# Fitting an antibody to the helices and loop of a DUF1493 protein

How does an antibody cover a greasy patch without stranding the charges around it? This site on a DUF1493 family protein from Chitinophaga mixes aliphatic and aromatic side chains with acidic and basic ones, across helices and a neighbouring loop. Nonpolar groups generally gain from being buried, while polar groups need a partner to replace the water they lose.

The target sequence is: MQVKAPIFQVFIWFNMKEEIFIDLLAFVYKQSRAFDIPITMETSIEGDLGITGDDGEDFIIQFSNRYSIDISNFYFTKYFHPEPSISSMPSEIKILTVGQLMKAIEAQRLDDNVING

The starting antibody Fv is: VH: EVQLQESGPSLVKPSQTLSLTCSVTGDSVTKGLWSWIRKFPGNKLEYMGYILSIGLTYYHPSLKSRISITRDTSKNQHYLQLSSVTTEDTATYYCANFVLDYWGEGTLVTVSA VL: DIVLTQSPATLSVTPGDSVSLSCRASQSVDDDLHWYQQKSHESPRLLIKYASSRASGIPSRFSGSGSGTDFTLSINSVETEDFGMYFCQQDFSTPWTFGGGTKLEIK

Folding the sequences together gives this model.
């Protein structure tokens, strides 16, 4: 929705966005079980919450199911280390944060353009 | 072991504010993430809302205009306030952790003139 | 709102009987369906989380099954301490909701 709506419509849009954010935080808490830290927009899914490998794939699949997000162009190995392997370790992975998940909800898709745009 | 205990008045008059305290003791696995639930006569349970560790809250839509959930981490306590009560708010009130695996003992609050 | 419908409302059984309690959701809740027991004058106790996982300390005679909209709590060989109320609860979508309960009582 364009932000050029009348003040009343902007107020309704802002309250819906806050409600979605609170819901996303609750979802992330349930998936990560990281109840001992304050999760915020800046919290990284792998770096701060320890979600990696198959757990990272499960997280993204459940996120997609919960919010109806198109993940057909999401490349897991760019954002999550694979399961532990002595012989291989990606030299650079990109950070995926809760804030970028919010952008994906707004866009209804999760891909490199949503995360990095 | 985590223990939760509700406290507050057992009788509240219509139009007043119901105020309850949940005291938390023991090894808590959830800090700053709390839930309130109530059970009406007739065994109907209603999830009232939660508070997250950064202070953001979710409230049941039917209660949103009258409910407040807050906390004081220095006292290991969290609080429920429900304003403008009616006899329909008579229920047993429970505090719990966010994911509802630890519940308080419950406290019956009767709203009556 | 997601409505959880529990049936039957009351089950009258003799200790040693095996029973199944039903919970049906008005729309899919995936596996975000949990079962609670509440005995007289006690708080609810978590029995089964995520449709099928027993909570810590819950006897193996309790088991859960189902996904989506149809869920079952099974009690194999009911014991006298099992009599009381049983509730299902979903946390898939807010508002989080409870079923109306099934009362398990002695015949």
């Amino acid at each position: 929705m364009q932000v050029k709506a009348p003040i009343f419509q902007v107020f309704i849009w802002f309250n819906m966005k806050e409600e979605i954010f609170i819901d996303l935080l609750a979802f992330v808490y349930k998936q990560s079980r990281a109840f001992d830290i304050p999760i915020t927009m800046e919290t990284s899914i792998e770096g701060d919450l320890g979600i990696t490998g198959d757990d990272g794939e499960d997280f993204i699949i459940q996120f997609s199911n919960r919010y109806s997000i198109d993940i057909s162009n999401f490349y897991f190995t760019k954002y999550f280390h694979p399961e532990p392997s002595i012989s291989s370790m990606p030299s650079e992975i990109k950070i995926l944060t809760v804030g970028q998940l919010m952008k994906a909800i707004e866009a209804q898709r999760l891909d490199d353009n949503v995360i990095n745009g | 072991e985590v223990q939760l205990q509700e406290s507050g008045p057992s009788l509240v008059k219509p139009s007043q504010t119901l105020s309850l305290t949940c005291s938390v003791t023991g090894d808590s696995v959830t800090k700053g993430l709390w839930s309130w639930i109530r059970k009406f006569p007739g065994n109907k349970l209603e999830y009232m809302g939660y508070i997250l560790s950064i202070g953001l809250t979710y409230y049941h839509p039917s209660l949103k205009s009258r409910i407040s959930i807050t906390r004081d981490t220095s006292k290991n306590q969290h609080y429920l306030q429900l304003s403008s009560v009616t006899t329909e708010d008579t229920a047993t009130y429970y505090c719990a952790n966010f994911v509802l695996d630890y519940w308080g003992e419950g406290t019956l609050v009767t709203v009556s003139a | 709102d997601i409505v959880l419908t529990q049936s039957p409302a009351t089950l009258s059984v003799t200790p040693g009987d095996s029973v199944s309690l039903s919970c049906r959701a008005s729309q899919s809740v995936d596996d975000d369906l949990h079962w609670y027991q509440q005995k007289s004058h006690e708080s609810p106790r978590l029995l089964i989380k995520y449709a099928s996982s027993r909570a810590s300390g819950i006897p193996s005679r309790f088991s859960g099954s189902g996904s989506g909209t149809d869920f079952t709590l099974s009690i194999n060989s009911v014991e006298t301490e099992d009599f009381g109320m049983y509730f299902c609860q979903q946390d898939f979508s807010t508002p989080w909701t409870f079923g109306g309960g099934t009362k398990l009582e002695i015949k």

Numbering runs sequentially along each chain, and antibody residues carry the prefix VH or VL. All structures and binding effects here come from computation and may be mistaken. Each mutant is made from the best design so far and compared with it.

## CDR-H1, CDR-H2 and CDR-L3

Problem: What does VH L33F do, putting an aromatic ring into CDR-H1?

Solution: It is predicted to be very harmful. VH L33 rests against target Y29 and F35, whereas the mutant cannot be placed on the target with confidence. A ring might seem a natural partner for aromatics, but this space probably suits the smaller, branched leucine.

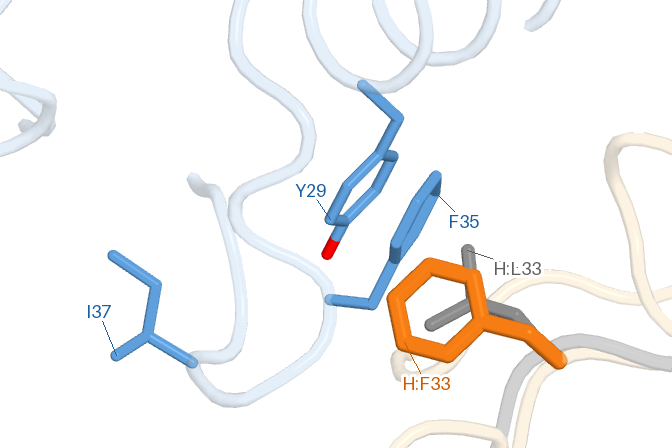
VH L33F is shown near target Y29, F35 and I37, with the old side chain gray, the new one orange and target residues blue. These views use one predicted model apiece and draw its polar contacts as dashes; the text goes by what most predictions agree on, which may be fewer bonds.

Problem: How does VH S53W fare, replacing a small CDR-H2 side chain with the largest available?

Solution: It comes out far behind in the prediction. VH S53 hydrogen-bonds to target Y29, and with tryptophan no reliable binding arrangement emerges. The indole may simply be too bulky here.

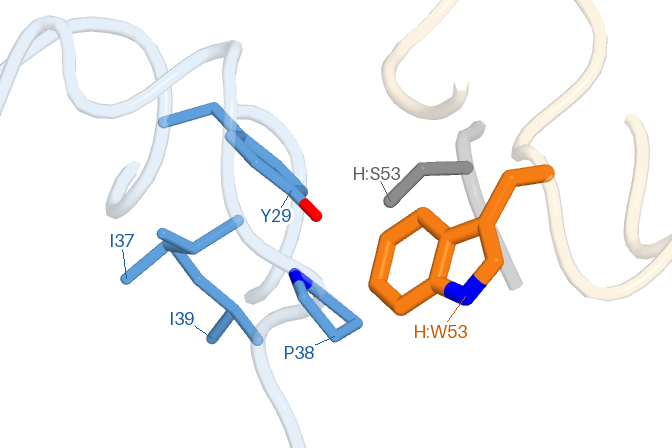
VH S53W appears with target Y29, I37, P38 and I39.

Problem: What happens when VL D91S removes a negative charge from CDR-L3?

Solution: The mutation is predicted to do serious harm. VL D91 has a hydrogen bond to target K30 that involves the backbone, and the mutant's position on the target is uncertain. Serine leaves the backbone atoms intact, so the likelier cost is losing a carboxylate beside a positive lysine.

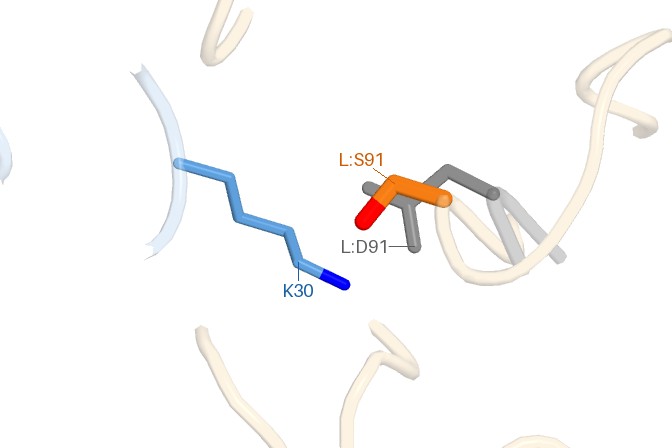
VL D91S is drawn with target K30.

Problem: What follows from VH L52N, which puts an amide into CDR-H2?

Solution: The prediction leaves it well behind. VH L52 lies against target L25, while the asparagine mutant yields no trustworthy complex. An amide is presumably a poor substitute in a leucine-to-leucine contact.

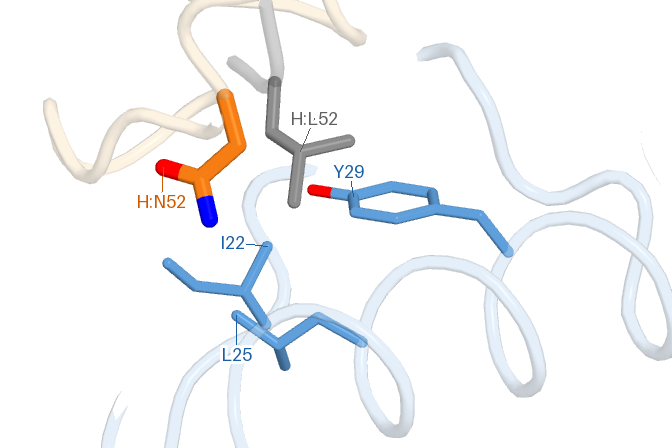
The view shows VH L52N with target I22, L25 and Y29.

## Around the first two VH loops

Problem: What does a positive charge bring to CDR-H2 in VH Y58K?

Solution: It is predicted to be harmless, with no clear gain. VH Y58 only grazes target I22. Lysine lies against that residue and forms salt bridges with target E19 and D23. Exposed ion pairs often repay little beyond the cost of shedding water, which may explain the tie. The starting design stays.

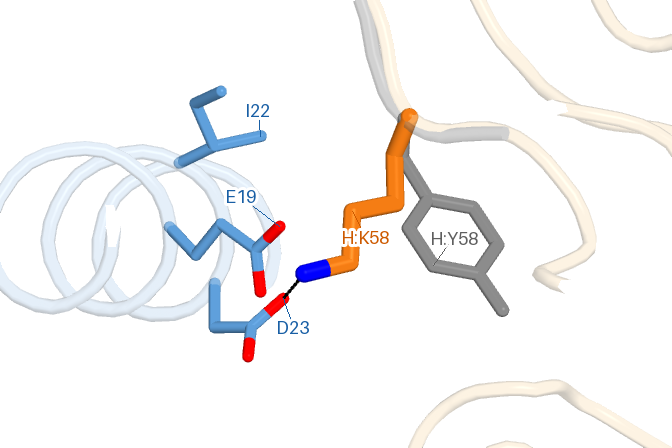
VH Y58K is shown with target E19, I22 and D23.

Problem: How does VH L52M do, offering a nonpolar but unbranched side chain?

Solution: This mutant trails by a wide margin in the prediction. No dependable complex is found to replace the one in which VH L52 meets target L25. Hydrophobicity alone seems insufficient, and leucine's branched shape may matter.

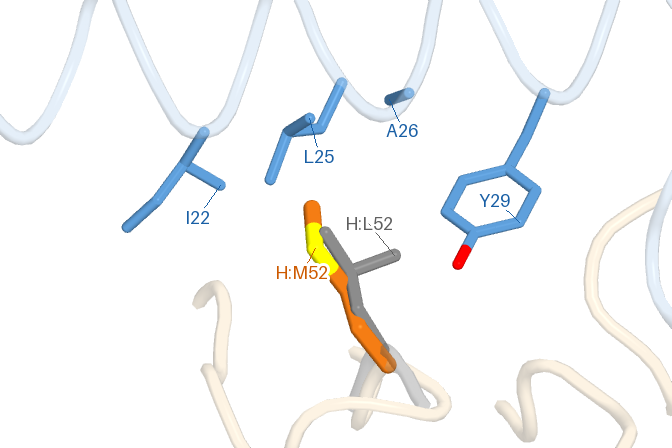
VH L52M appears beside target I22, L25, A26 and Y29.

Problem: What is the effect of an extra carbon in CDR-H1, through VH V29I?

Solution: It is predicted to be strongly harmful. VH V29 just brushes target F35, and isoleucine keeps no consistent contact with the target. Elsewhere, VH K31 picks up target D36 and VH I54 picks up target L25. The binder may have shifted, but these contacts do not explain so large a loss.

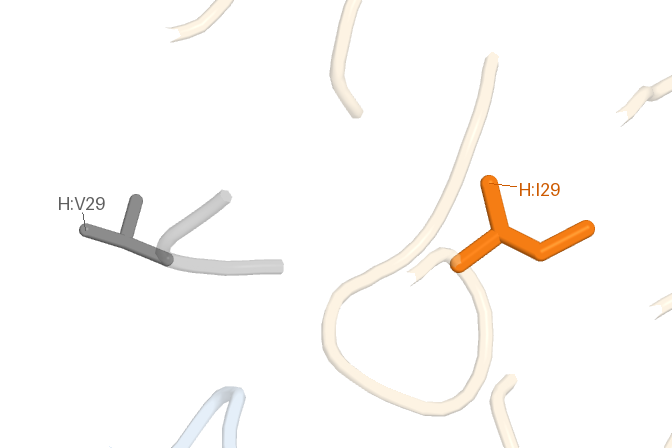
VH V29I is shown with the old binder laid onto the new pose and no target residue near enough to draw.

## CDR-H3 and CDR-H2

Problem: What comes of lengthening a CDR-H3 side chain with VH V99L?

Solution: The prediction has it level with the best design so far. VH V99 contacts target F35. Leucine keeps that contact and reaches target K30, which also gains a salt bridge from VL D32. There appears to be room for a longer aliphatic group but no reward, and valine stays.

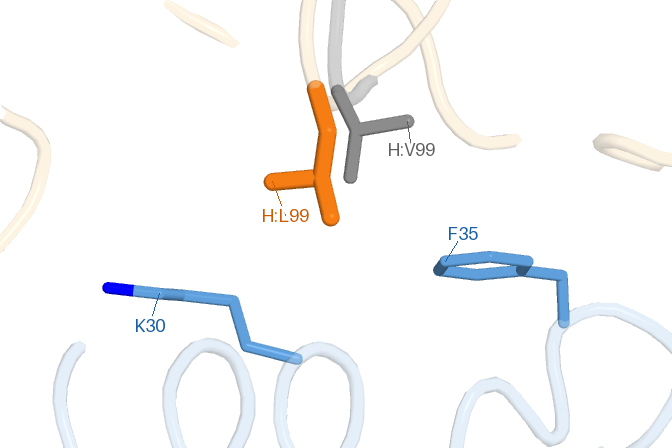
VH V99L is drawn with target K30 and F35.

Problem: How does an imidazole fare in CDR-H2, in VH S53H?

Solution: It is predicted to be harmless, though no improvement, and is not kept. The serine's hydrogen bond to target Y29 gives way to histidine contacts with target D36, I37 and P38. That bond is apparently replaceable, which supports bulk as the trouble with tryptophan.

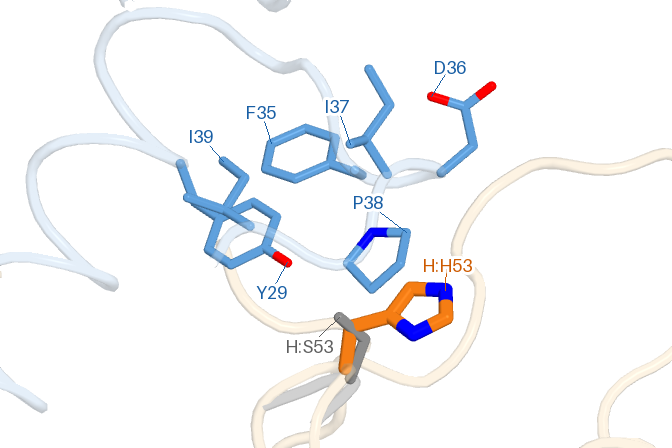
VH S53H appears with target Y29 and the stretch from F35 to I39.

Problem: What does VH F98S do, trading a CDR-H3 ring for a hydroxyl?

Solution: The predicted harm is severe. VH F98 covers target A26, and without it the antibody has no convincing placement. Alanine leaves a low spot on a helix that a large side chain can fill, and serine probably leaves a gap.

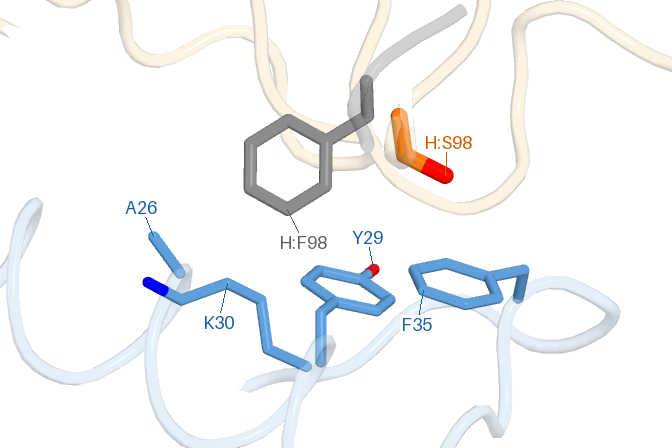
VH F98S is shown among target A26, Y29, K30 and F35.

## CDR-L3 and the VH loops

Problem: What happens when VL W96Y exchanges one aromatic for another in CDR-L3?

Solution: It comes out ahead in the prediction. VL W96 makes only glancing contact with target K30. Tyrosine hydrogen-bonds to that lysine, and VH F98 now lies against it too. The hydroxyl likely accepts a bond from the ammonium group, a role that tryptophan's ring nitrogen cannot fill. This mutant becomes the best design so far, and VL W96Y is carried forward.

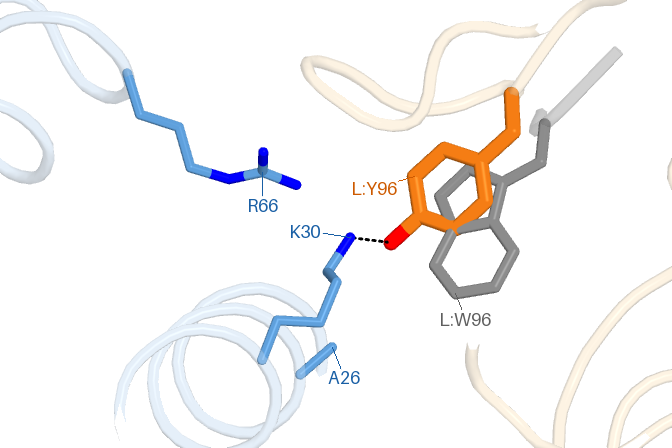
VL W96Y is drawn with target A26, K30 and R66.

Problem: What follows when VH W34L shrinks a CDR-H1 side chain?

Solution: The predicted effect is neutral. Neither tryptophan nor leucine contacts the target consistently, although VH F98 gains a contact with target Y29. The position seems to influence the interface only indirectly, and tryptophan is retained.

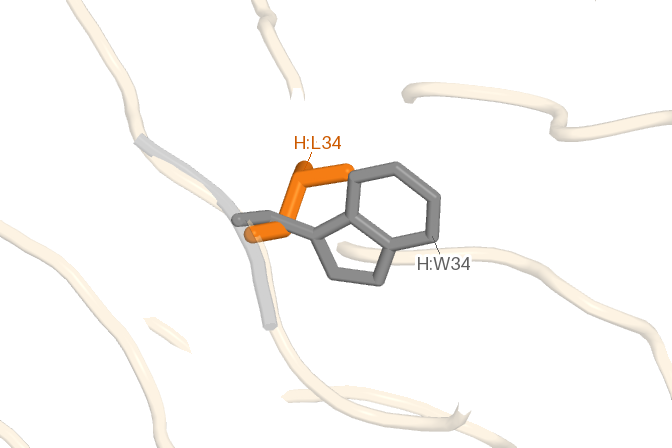
VH W34L is shown with no target residue close enough to include.

Problem: How does VH L52I perform, keeping the same atoms but moving the branch?

Solution: It falls far behind in the prediction. Isoleucine preserves the contact with target L25 and adds target I22, but the hydrogen bond from VL Y96 to target K30 disappears. Branching nearer the backbone may change how the whole antibody sits. Together with the asparagine and methionine mutants, this suggests a close fit to leucine's shape.

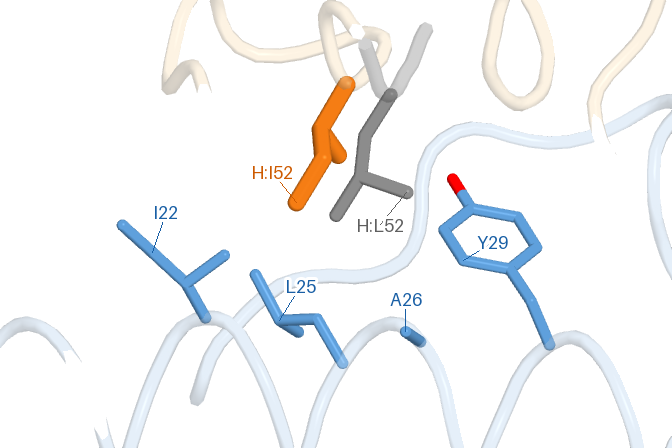
VH L52I appears with target I22, L25, A26 and Y29.

## CDR-L1, CDR-H1 and CDR-H3

Problem: What does VL D30Y do, replacing a CDR-L1 carboxylate with a phenol?

Solution: The mutation is predicted to be helpful. VL D30 hydrogen-bonds to target N65, whereas tyrosine lies against it. A ring can cover a flat amide without the desolvation cost of a charge, which may outweigh the lost bond. VL D30Y joins VL W96Y in the best design so far.

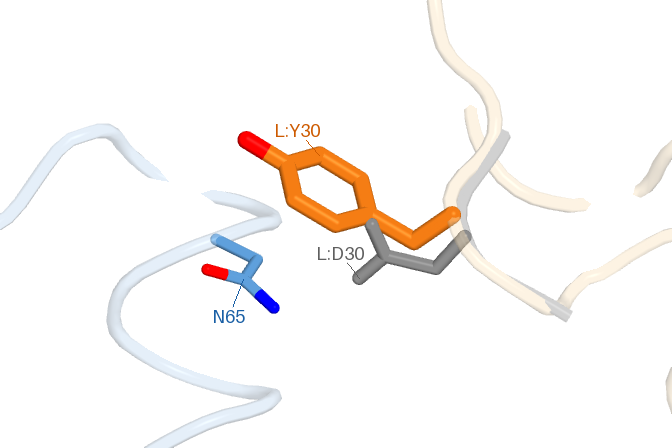
VL D30Y is shown with target N65.

Problem: How does VH L33F fare now that both VL tyrosines are present?

Solution: Again the prediction puts it far behind. This time the modelled phenylalanine contacts target Y29 and F35, just as leucine does. The unchanged partners do not explain the loss, but the same result in both backgrounds suggests that the ring fits poorly.

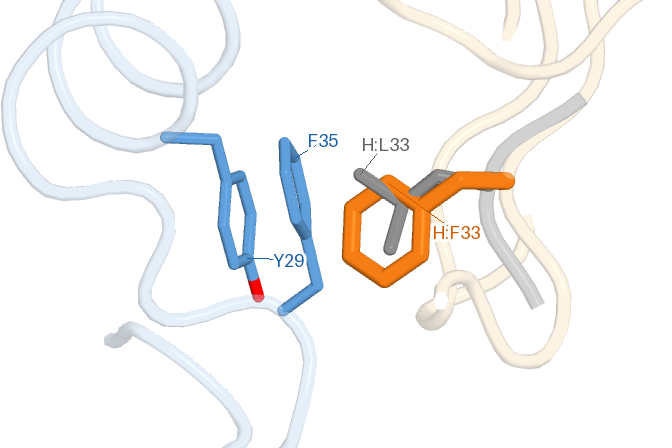
VH L33F is drawn beside target Y29 and F35.

Problem: What happens when VH V99Q brings an amide into CDR-H3?

Solution: It is predicted to be markedly harmful. Glutamine, like valine, contacts target F35. VH G32 gains a main-chain hydrogen bond with that residue, VH L33 reaches target A26, and VL D32 forms a salt bridge with target K30. However, target K30 loses both the VH F98 contact and the VL Y96 hydrogen bond. Since leucine is tolerated here in the starting design, polarity is a likelier cause than length. Valine stays.

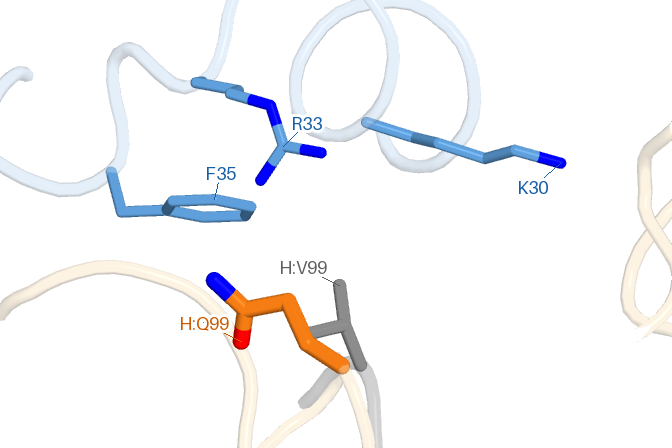
VH V99Q appears with target K30, R33 and F35.

## The whole interface

The best design overall carries VL W96Y and VL D30Y, with VH unchanged. It comes out far ahead of the start in the prediction, and its interface is modelled with confidence.

Its sequence is: VH: EVQLQESGPSLVKPSQTLSLTCSVTGDSVTKGLWSWIRKFPGNKLEYMGYILSIGLTYYHPSLKSRISITRDTSKNQHYLQLSSVTTEDTATYYCANFVLDYWGEGTLVTVSA VL: DIVLTQSPATLSVTPGDSVSLSCRASQSVYDDLHWYQQKSHESPRLLIKYASSRASGIPSRFSGSGSGTDFTLSINSVETEDFGMYFCQQDFSTPYTFGGGTKLEIK

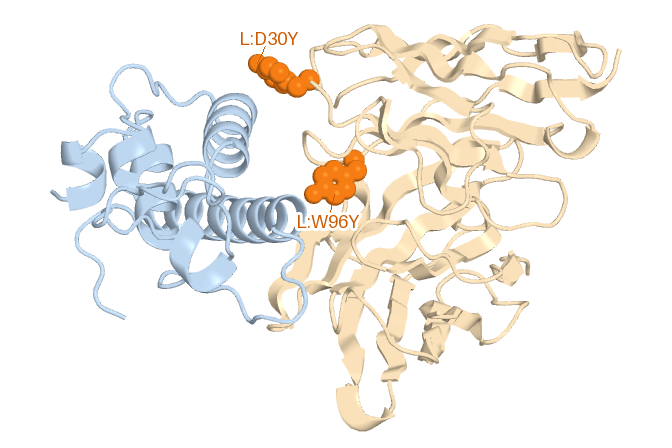
The final complex shows the target in pale blue, the binder in pale orange and the side chains that differ from the start as orange spheres.

What does this target want from a binder? The predictions favor closely fitted nonpolar side chains over its hydrophobic patch: leucine at VH 52 against target L25, leucine at VH 33 against target Y29 and F35, phenylalanine at VH 98 over target A26, and valine or leucine at VH 99 beside target F35. VH Y50 and VH L56 add cover around target I22, though neither is varied here.

On the polar side, the predictions favor surrounding target K30. In the final model, VL D91 supplies a salt bridge, VL Y96 a hydrogen bond and VH F98 a nonpolar face. Nearby, tyrosine is preferred to aspartate at VL 30 against target N65, and VL F92 meets target N65 and R66.

The predictions disfavor phenylalanine at VH 33, tryptophan at VH 53, isoleucine at VH 29, every tested replacement of VH L52, polar substitutes at VH 98 and VH 99, and serine at VL 91. Extra salt bridges from VH 58 bring no predicted gain. Added contacts alone are a poor guide, especially when they come at the expense of those around target K30.